Designing a minibinder against an Ltp-like protein

The target is a putative host cell surface-exposed lipoprotein from Actinomycetes with an Ltp-like helix-turn-helix region, and the sequence may cover just one domain.

Target sequence: MTSGQENALAAAENYLEIAPFSRKGLIRQLSSDAGDGYSRKDATYAADHVDVDWKEQAVKAAENYLDISPFSRQAMIEQLSSDAGDGYTRAQAEHGAEKAGL

Starting design: SEEELKRERREALSEAVELALEALKEAENLSKSEIIREYRELERKALKIFLKYKDPAEIREKVDKAFKKEVKRRLKKR

This is the structural model for those sequences.
Amino acid sequence: MTSGQENALAAAENYLEIAPFSRKGLIRQLSSDAGDGYSRKDATYAADHVDVDWKEQAVKAAENYLDISPFSRQAMIEQLSSDAGDGYTRAQAEHGAEKAGL
Amino acid sequence: SEEELKRERREALSEAVELALEALKEAENLSKSEIIREYRELERKALKIFLKYKDPAEIREKVDKAFKKEVKRRLKKR
């Protein structure tokens, strides 16, 4: 494991302690210009090596959205799973919406 | 304790994001999709501050200052 991979993994773990992420969303956070500036390769390594259950992350994300605004089940699935949204897989988004009571 | 500190840090994030979002909603008449987009952007900015600082009081101060600046910047552009 390289220094870049180690640092990206540590950052990923720190983010997951305070907010929910999808795999894609975490890579974006780590590798974006507005984010931490890790290479896409190191960010991907980090996202694939964190010990998280991505569908449980989707549940937390759905619950956070419901605290802000009402959603239909279909609107929540779209928000969680679209590329412009949170980037969860559709299966993860369906699980998140269902467990959040939609 | 370590668990209390983690909880206080998460609470500080939630409080700061909600306050900034309320200010933007009142100032800009945001649509639902705009509200969700602004929430995501504010959360992303706050998370970077959380990586830099461990003390909840310092986090609250830094996030509050950053968000007040961002709200002013948004209102000035309008």

The 78-residue binder rests mainly on its second helix. There, Leu47, Phe50 and Leu51 cover the target's surface around Tyr15 and Ile18, while Lys32, Ile36, Tyr39 and Arg40 meet a patch that includes the target's Tyr65, Ile68, Phe71 and Asp86. From the first helix, Lys6 and Arg10 reach the target's Glu17. All structures and binding effects described here are computed predictions, not measurements. Each design mutates the running best and is compared with it.

1. The binder's Leu51, on the second helix, lies against the target's Asn14 and Tyr15. What does L51M do? The design ranks better and becomes the running best. Methionine keeps those contacts and adds the target's Ala11, probably because its longer, flexible chain reaches farther while staying nonpolar.

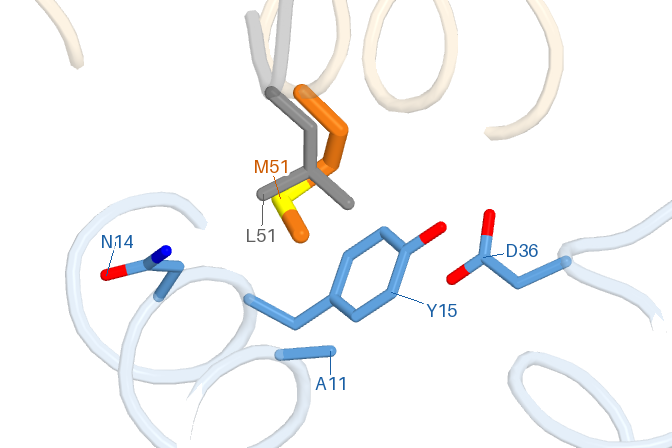
L51M beside the target's Ala11, Asn14, Tyr15 and Asp36, with the old side chain gray, the new one orange and target residues blue. Here and below, any dashes link polar atoms that lie close in one sampled model; the discussion ignores those that don't recur across predictions.

2. The binder's Arg10 hydrogen-bonds to the backbone of the target's Glu17 and leans on Glu17 and Ile18, while its Glu43 grazes the target's Ala19. How does R10E+E43V fare? It ranks worse, and no reliable pose emerges. A negative charge beside Glu17 may be repelled, though either mutation could be responsible.

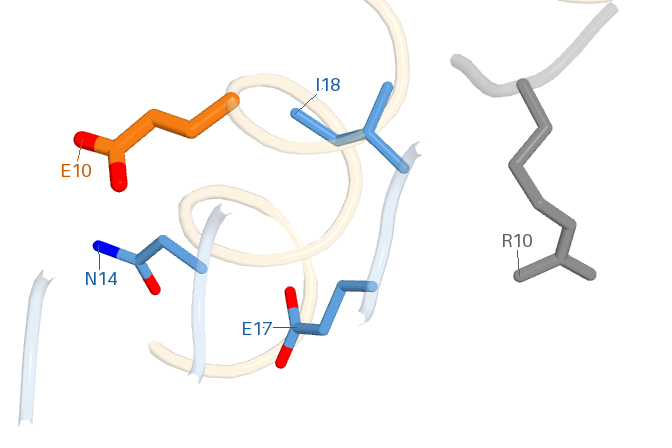
R10E laid onto the earlier pose, near the target's Asn14, Glu17 and Ile18.

3. Val17, on the binder's first helix, has no steady contact with the target. Does V17K matter? This design ranks far better and takes over as the running best. Lys17 makes no steady contact either, so direct contacts do not explain the gain. Elsewhere, the binder's Lys25 gains a hydrogen bond to the target's Ile68 backbone and its Arg44 and Lys48 bond with the target's Gln29, while Lys6 loses its salt bridge to Glu17.

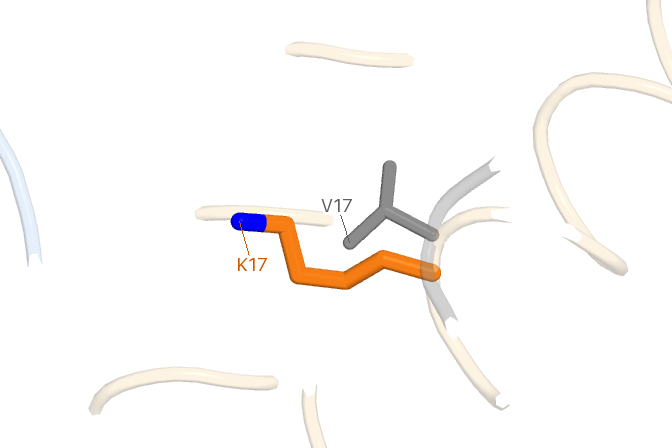
V17K, with no target residue close enough to draw.

4. On the same helix, Leu21 rests on the target's Ile68 and Lys25 bonds to its backbone. What comes of L21I+K25A? The result ranks far worse. Neither new residue holds a contact, and the binder's Tyr39 also leaves Ile68. Isoleucine's different branching may fit poorly, and alanine has no side-chain donor, but their effects cannot be separated.

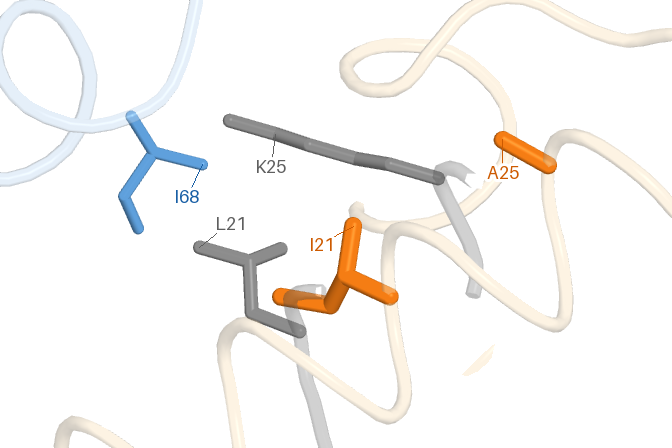
L21I+K25A near the target's Ile68.

5. The binder's Leu13 only brushes the target's Ile18, and its Glu43 now has no steady partner. Where does L13A+E43R land? It ranks better, and both mutations are carried forward. The pose shifts: Ala13 settles against Ile18, and Arg43 hydrogen-bonds to the target's Pro20 backbone. The binder's Lys17 now hydrogen-bonds to the target's Asn64 and forms a salt bridge with Asp67, while Lys25 loses its bond. A smaller residue at 13 may allow a closer approach, and arginine supplies a donor that glutamate lacks, but neither can claim the gain alone.

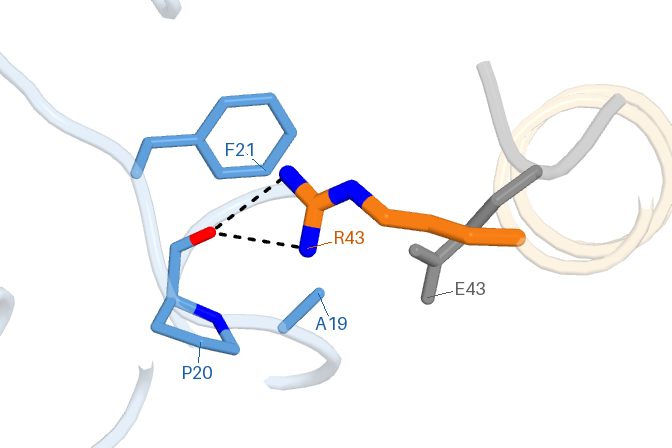
E43R beside the target's Ala19, Pro20 and Phe21.

6. The binder's Arg40 hydrogen-bonds to the target's Tyr65 and the backbones of Ala84 and Gly85, and forms a salt bridge with Asp86. What happens with R40Y? The design ranks far worse and has no dependable pose. Tyrosine lacks arginine's charge and its spread of hydrogen-bond donors, which this acidic loop probably needs.

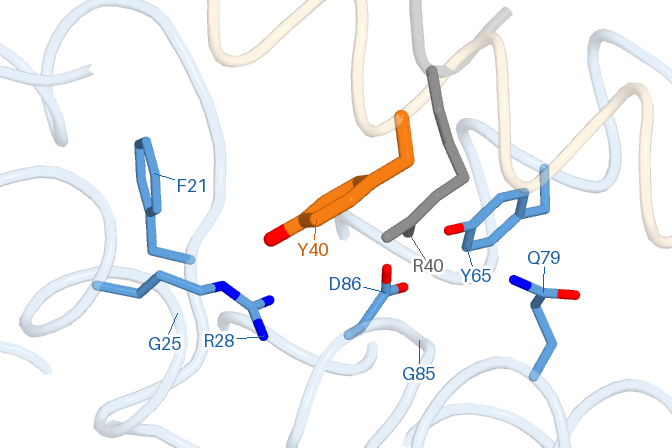
R40Y among target residues including Tyr65, Gln79, Gly85 and Asp86.

7. Ile35, on the binder's second helix, touches the target's Ile68. What about I35L? The ranking is about the same, so the running best stands. Leucine also meets Ile68, suggesting that either nonpolar shape serves here.

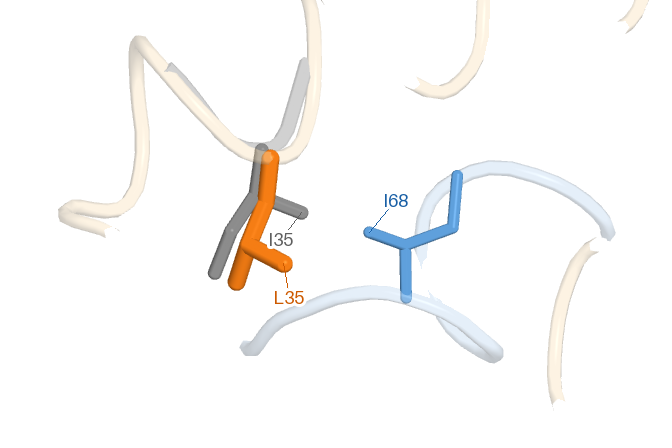
I35L next to the target's Ile68.

8. The binder's Arg43 donates a hydrogen bond to the target's Pro20 backbone. How does R43L compare? It ranks far worse. Leucine finds no steady partner, and the binder's Leu24 slips off the target's Ile68. This single mutation supports a role for arginine itself, probably as a long donor that reaches the exposed carbonyl.

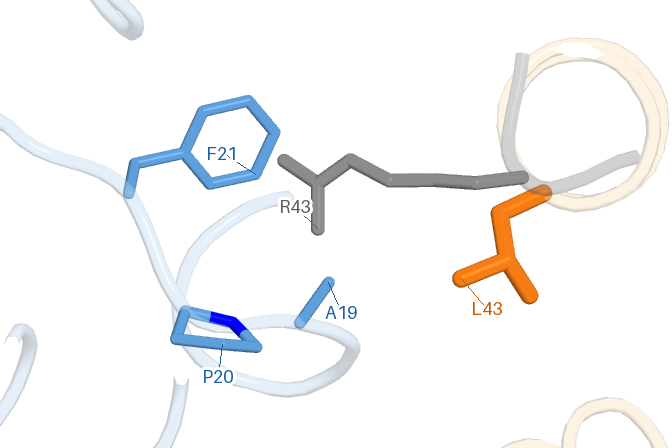
R43L near the target's Ala19, Pro20 and Phe21.

9. Lys72 and Lys76, on the binder's third helix, make no steady target contact. What follows from K72A+K76R? The ranking hardly moves, and the pair is not kept. Both new residues stay clear of the target, which likely explains the indifference.

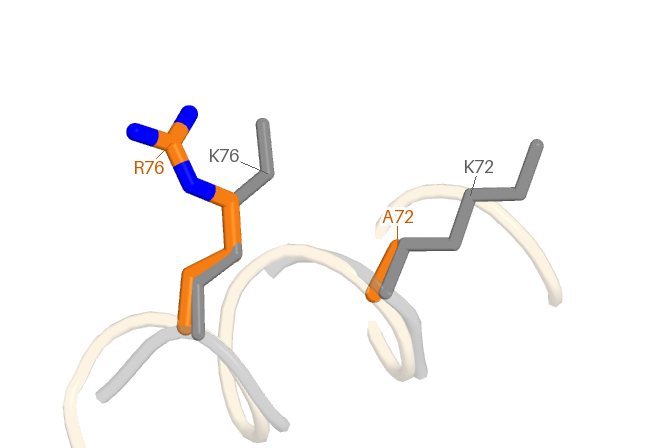
K72A+K76R, with no target residue close enough to draw.

10. In the running best, the binder's Lys6 has no lasting target contact. What is the effect of K6F? The design ranks far worse. Phenylalanine lies against the target's Glu17, but the binder's Ala13 loses Ile18, Leu21 loses Asp67 and Leu24 loses Ile68. The ring is a poor partner for an acid and may pull the first helix out of place.

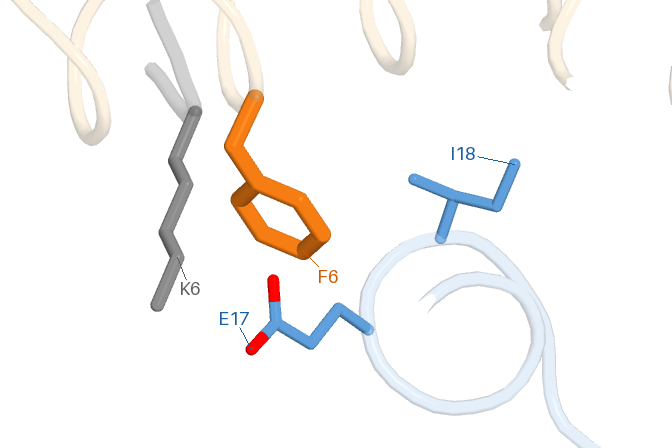
K6F near the target's Glu17 and Ile18, with the old binder laid onto the new pose.

11. The binder's Phe50 sits on the target's Ile18. What does adding a hydroxyl through F50Y do? It ranks far worse. Tyrosine still meets Ile18, but the binder's Leu24 and Ile35 both come away from the target's Ile68. The polar group may be awkward to accommodate here, though the local contact does not explain the drop.

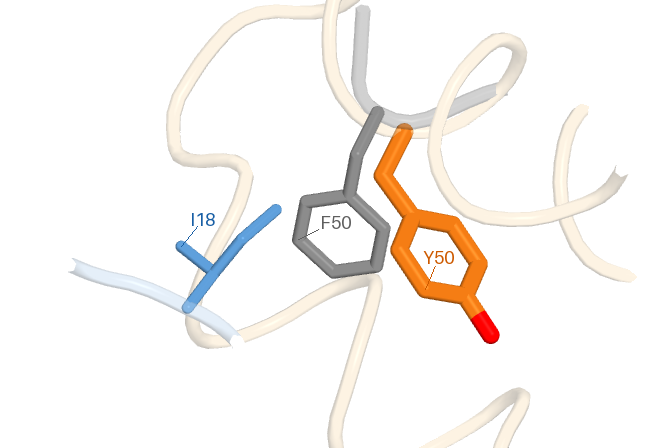
F50Y beside the target's Ile18.

12. The binder's Arg10 now forms a salt bridge with the target's Glu17. How does R10Q turn out? It ranks about level with the running best, which stays. Glutamine rests against Glu17, as does the binder's Lys6, so the salt bridge appears dispensable.

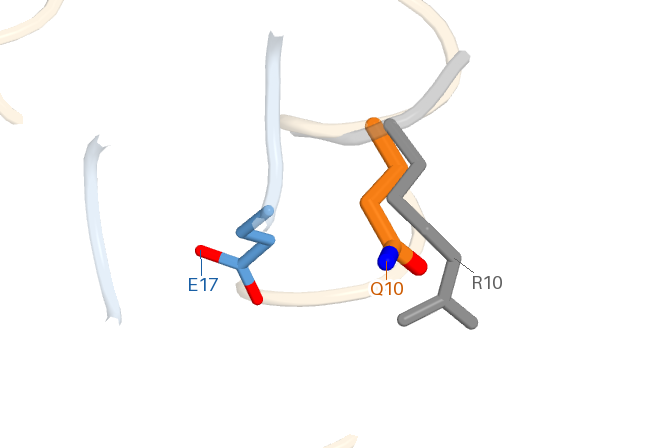
R10Q beside the target's Glu17.

13. The binder's Leu21 nestles against the target's Asp67 and Ile68. What does L21Y bring? A design that ranks far worse. Tyrosine holds no steady contact, the pose shifts, and the binder's Arg10, Ala13 and Lys17 lose interactions. Together with the isoleucine design, this suggests that the site favors leucine's particular shape.

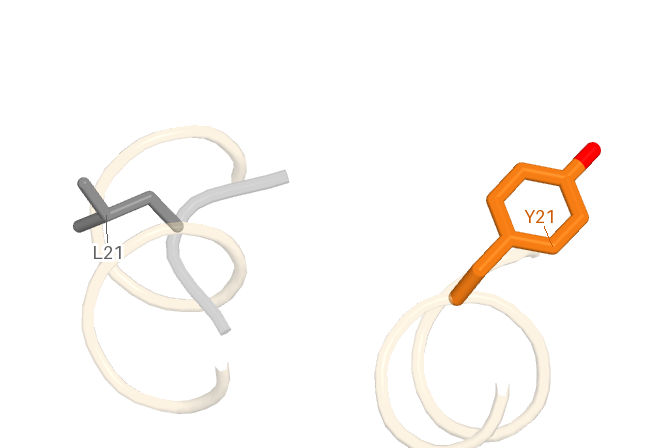
L21Y with the old binder laid onto the new pose and no target residue close enough to draw.

14. The binder's Lys32 bonds to the target's Pro70 backbone and lies on Phe71, while Arg10 pairs with Glu17. Where does R10Q+K32Q rank? About the same, and it is not adopted. Gln10 again touches Glu17, and Gln32 keeps the Pro70 bond and adds one to the target's Ser69, though it leaves Phe71. A neutral donor seems sufficient at 32.

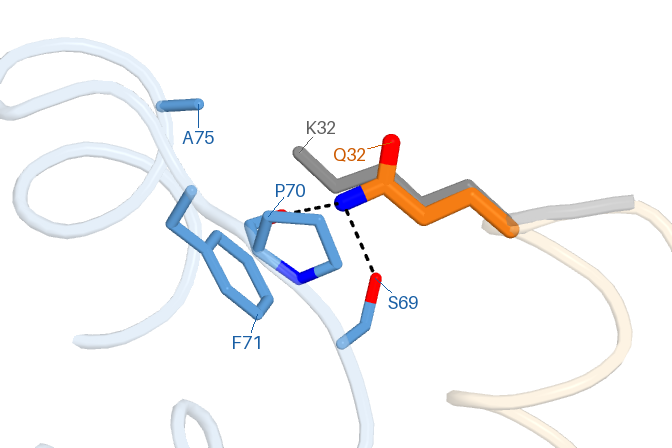
K32Q near the target's Ser69, Pro70, Phe71 and Ala75.

15. The binder's Arg9 skims the target's Ile18, and its Ile36 presses on Phe71. What is the result of R9K+I36N? The design ranks far worse, with no trustworthy pose. Putting polar asparagine against an aromatic ring is the likelier cause, but neither mutation is tested alone.

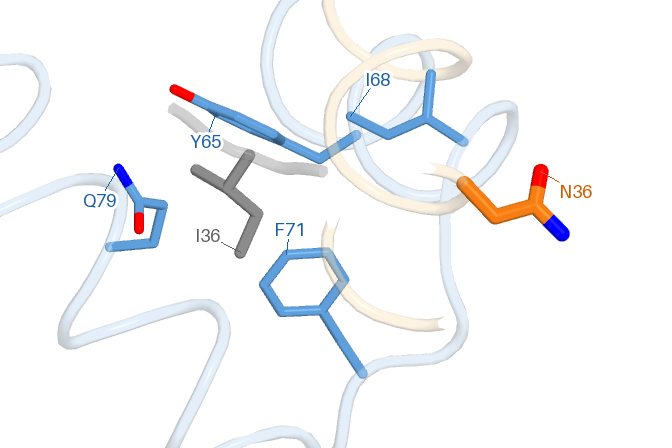
I36N laid onto the earlier pose, near the target's Tyr65, Ile68, Phe71 and Gln79.

16. The binder's Arg10 and Arg40 form salt bridges with the target's Glu17 and Asp86, respectively. How does R10D+R40F do? It ranks far worse, and its pose is uncertain. Phenylalanine cannot reproduce Arg40's polar network, echoing the tyrosine result, and aspartate may add repulsion near Glu17.

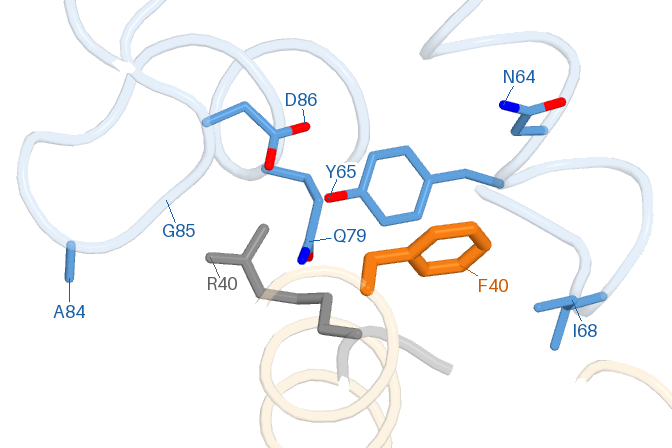
R40F among target residues including Tyr65, Ala84, Gly85 and Asp86.

17. The binder's Lys32 reaches the target's Pro70 backbone and Phe71. What changes with K32D? This one ranks worse. Aspartate merely grazes the target's Ser69. Unlike lysine or glutamine, it is short and cannot donate a side-chain hydrogen bond to the Pro70 carbonyl, which probably accounts for the difference.

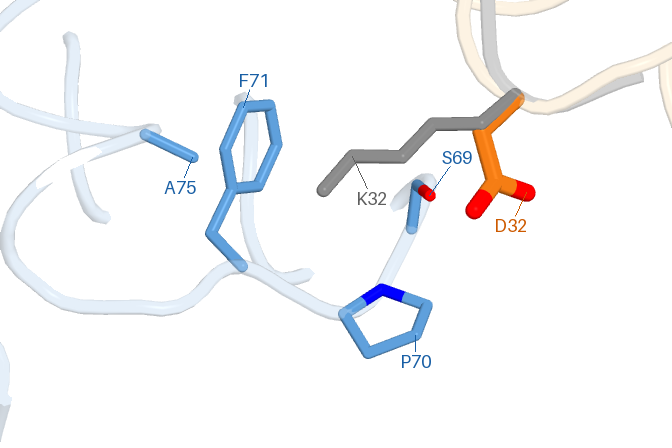
K32D near the target's Ser69, Pro70, Phe71 and Ala75.

18. Leu24, on the binder's first helix, contacts the target's Ile68. What does L24Q give? The design ranks far worse, and no convincing pose is found. A polar amide probably weakens the nonpolar cluster around Ile68.

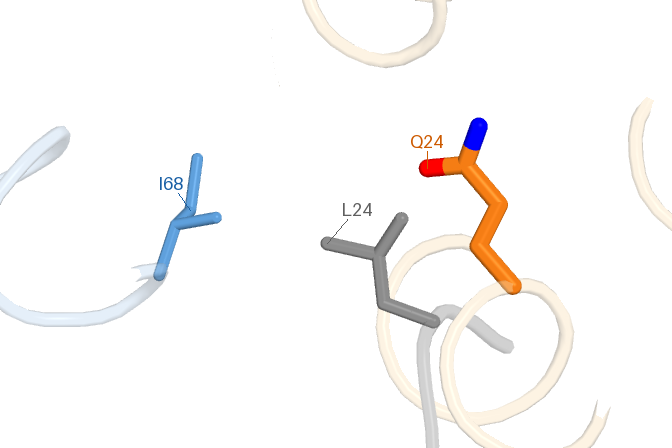
L24Q near the target's Ile68.

The best design overall is the one from step 5, carrying L13A+V17K+E43R+L51M. It ranks far better than the start, and its interface is predicted with confidence.

Final design: SEEELKRERREAASEAKELALEALKEAENLSKSEIIREYRELRRKALKIFMKYKDPAEIREKVDKAFKKEVKRRLKKR

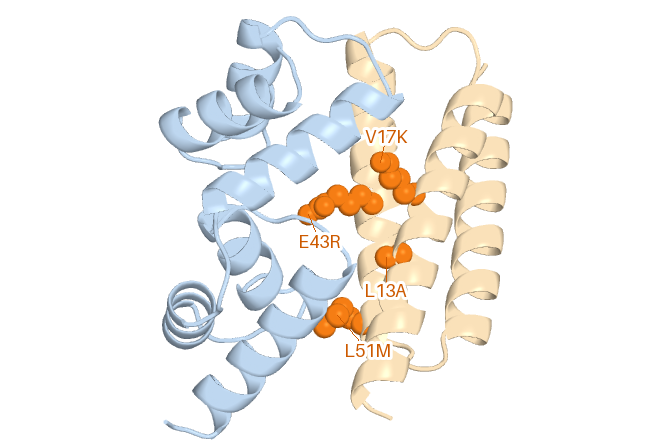
The final complex, with the target pale blue, the binder pale orange and side chains that differ from the start as orange spheres.

The predictions favor a binder that covers two nonpolar patches on this target. Around the target's Ile68 and Phe71, they favor leucines at binder positions 21 and 24, isoleucine or leucine at 35, and Ile36 and Tyr39 alongside. Around the target's Tyr15 and Ile18, the best design places Ala13, Leu47 and Phe50, with Met51 extending to the target's Ala11.

Bordering these patches, the predictions favor long hydrogen-bond donors on the binder: Arg40 for the target's Tyr65 and the loop from Ala84 to Asp86, Arg43 for the Pro20 backbone, and lysine or glutamine at 32 for the Pro70 backbone. Lys17 is favored too and ends up meeting the target's Asn64 and Asp67, although its gain appears before those contacts do. Position 10 accepts arginine or glutamine, and positions 72 and 76 tolerate the changes tried.

The predictions argue against aromatic replacements at binder positions 6, 21 and 40, tyrosine at 50, glutamine at 24, leucine at 43 and aspartate at 32. Acids at 10 and asparagine at 36 also look unfavorable, though they appear only alongside other mutations.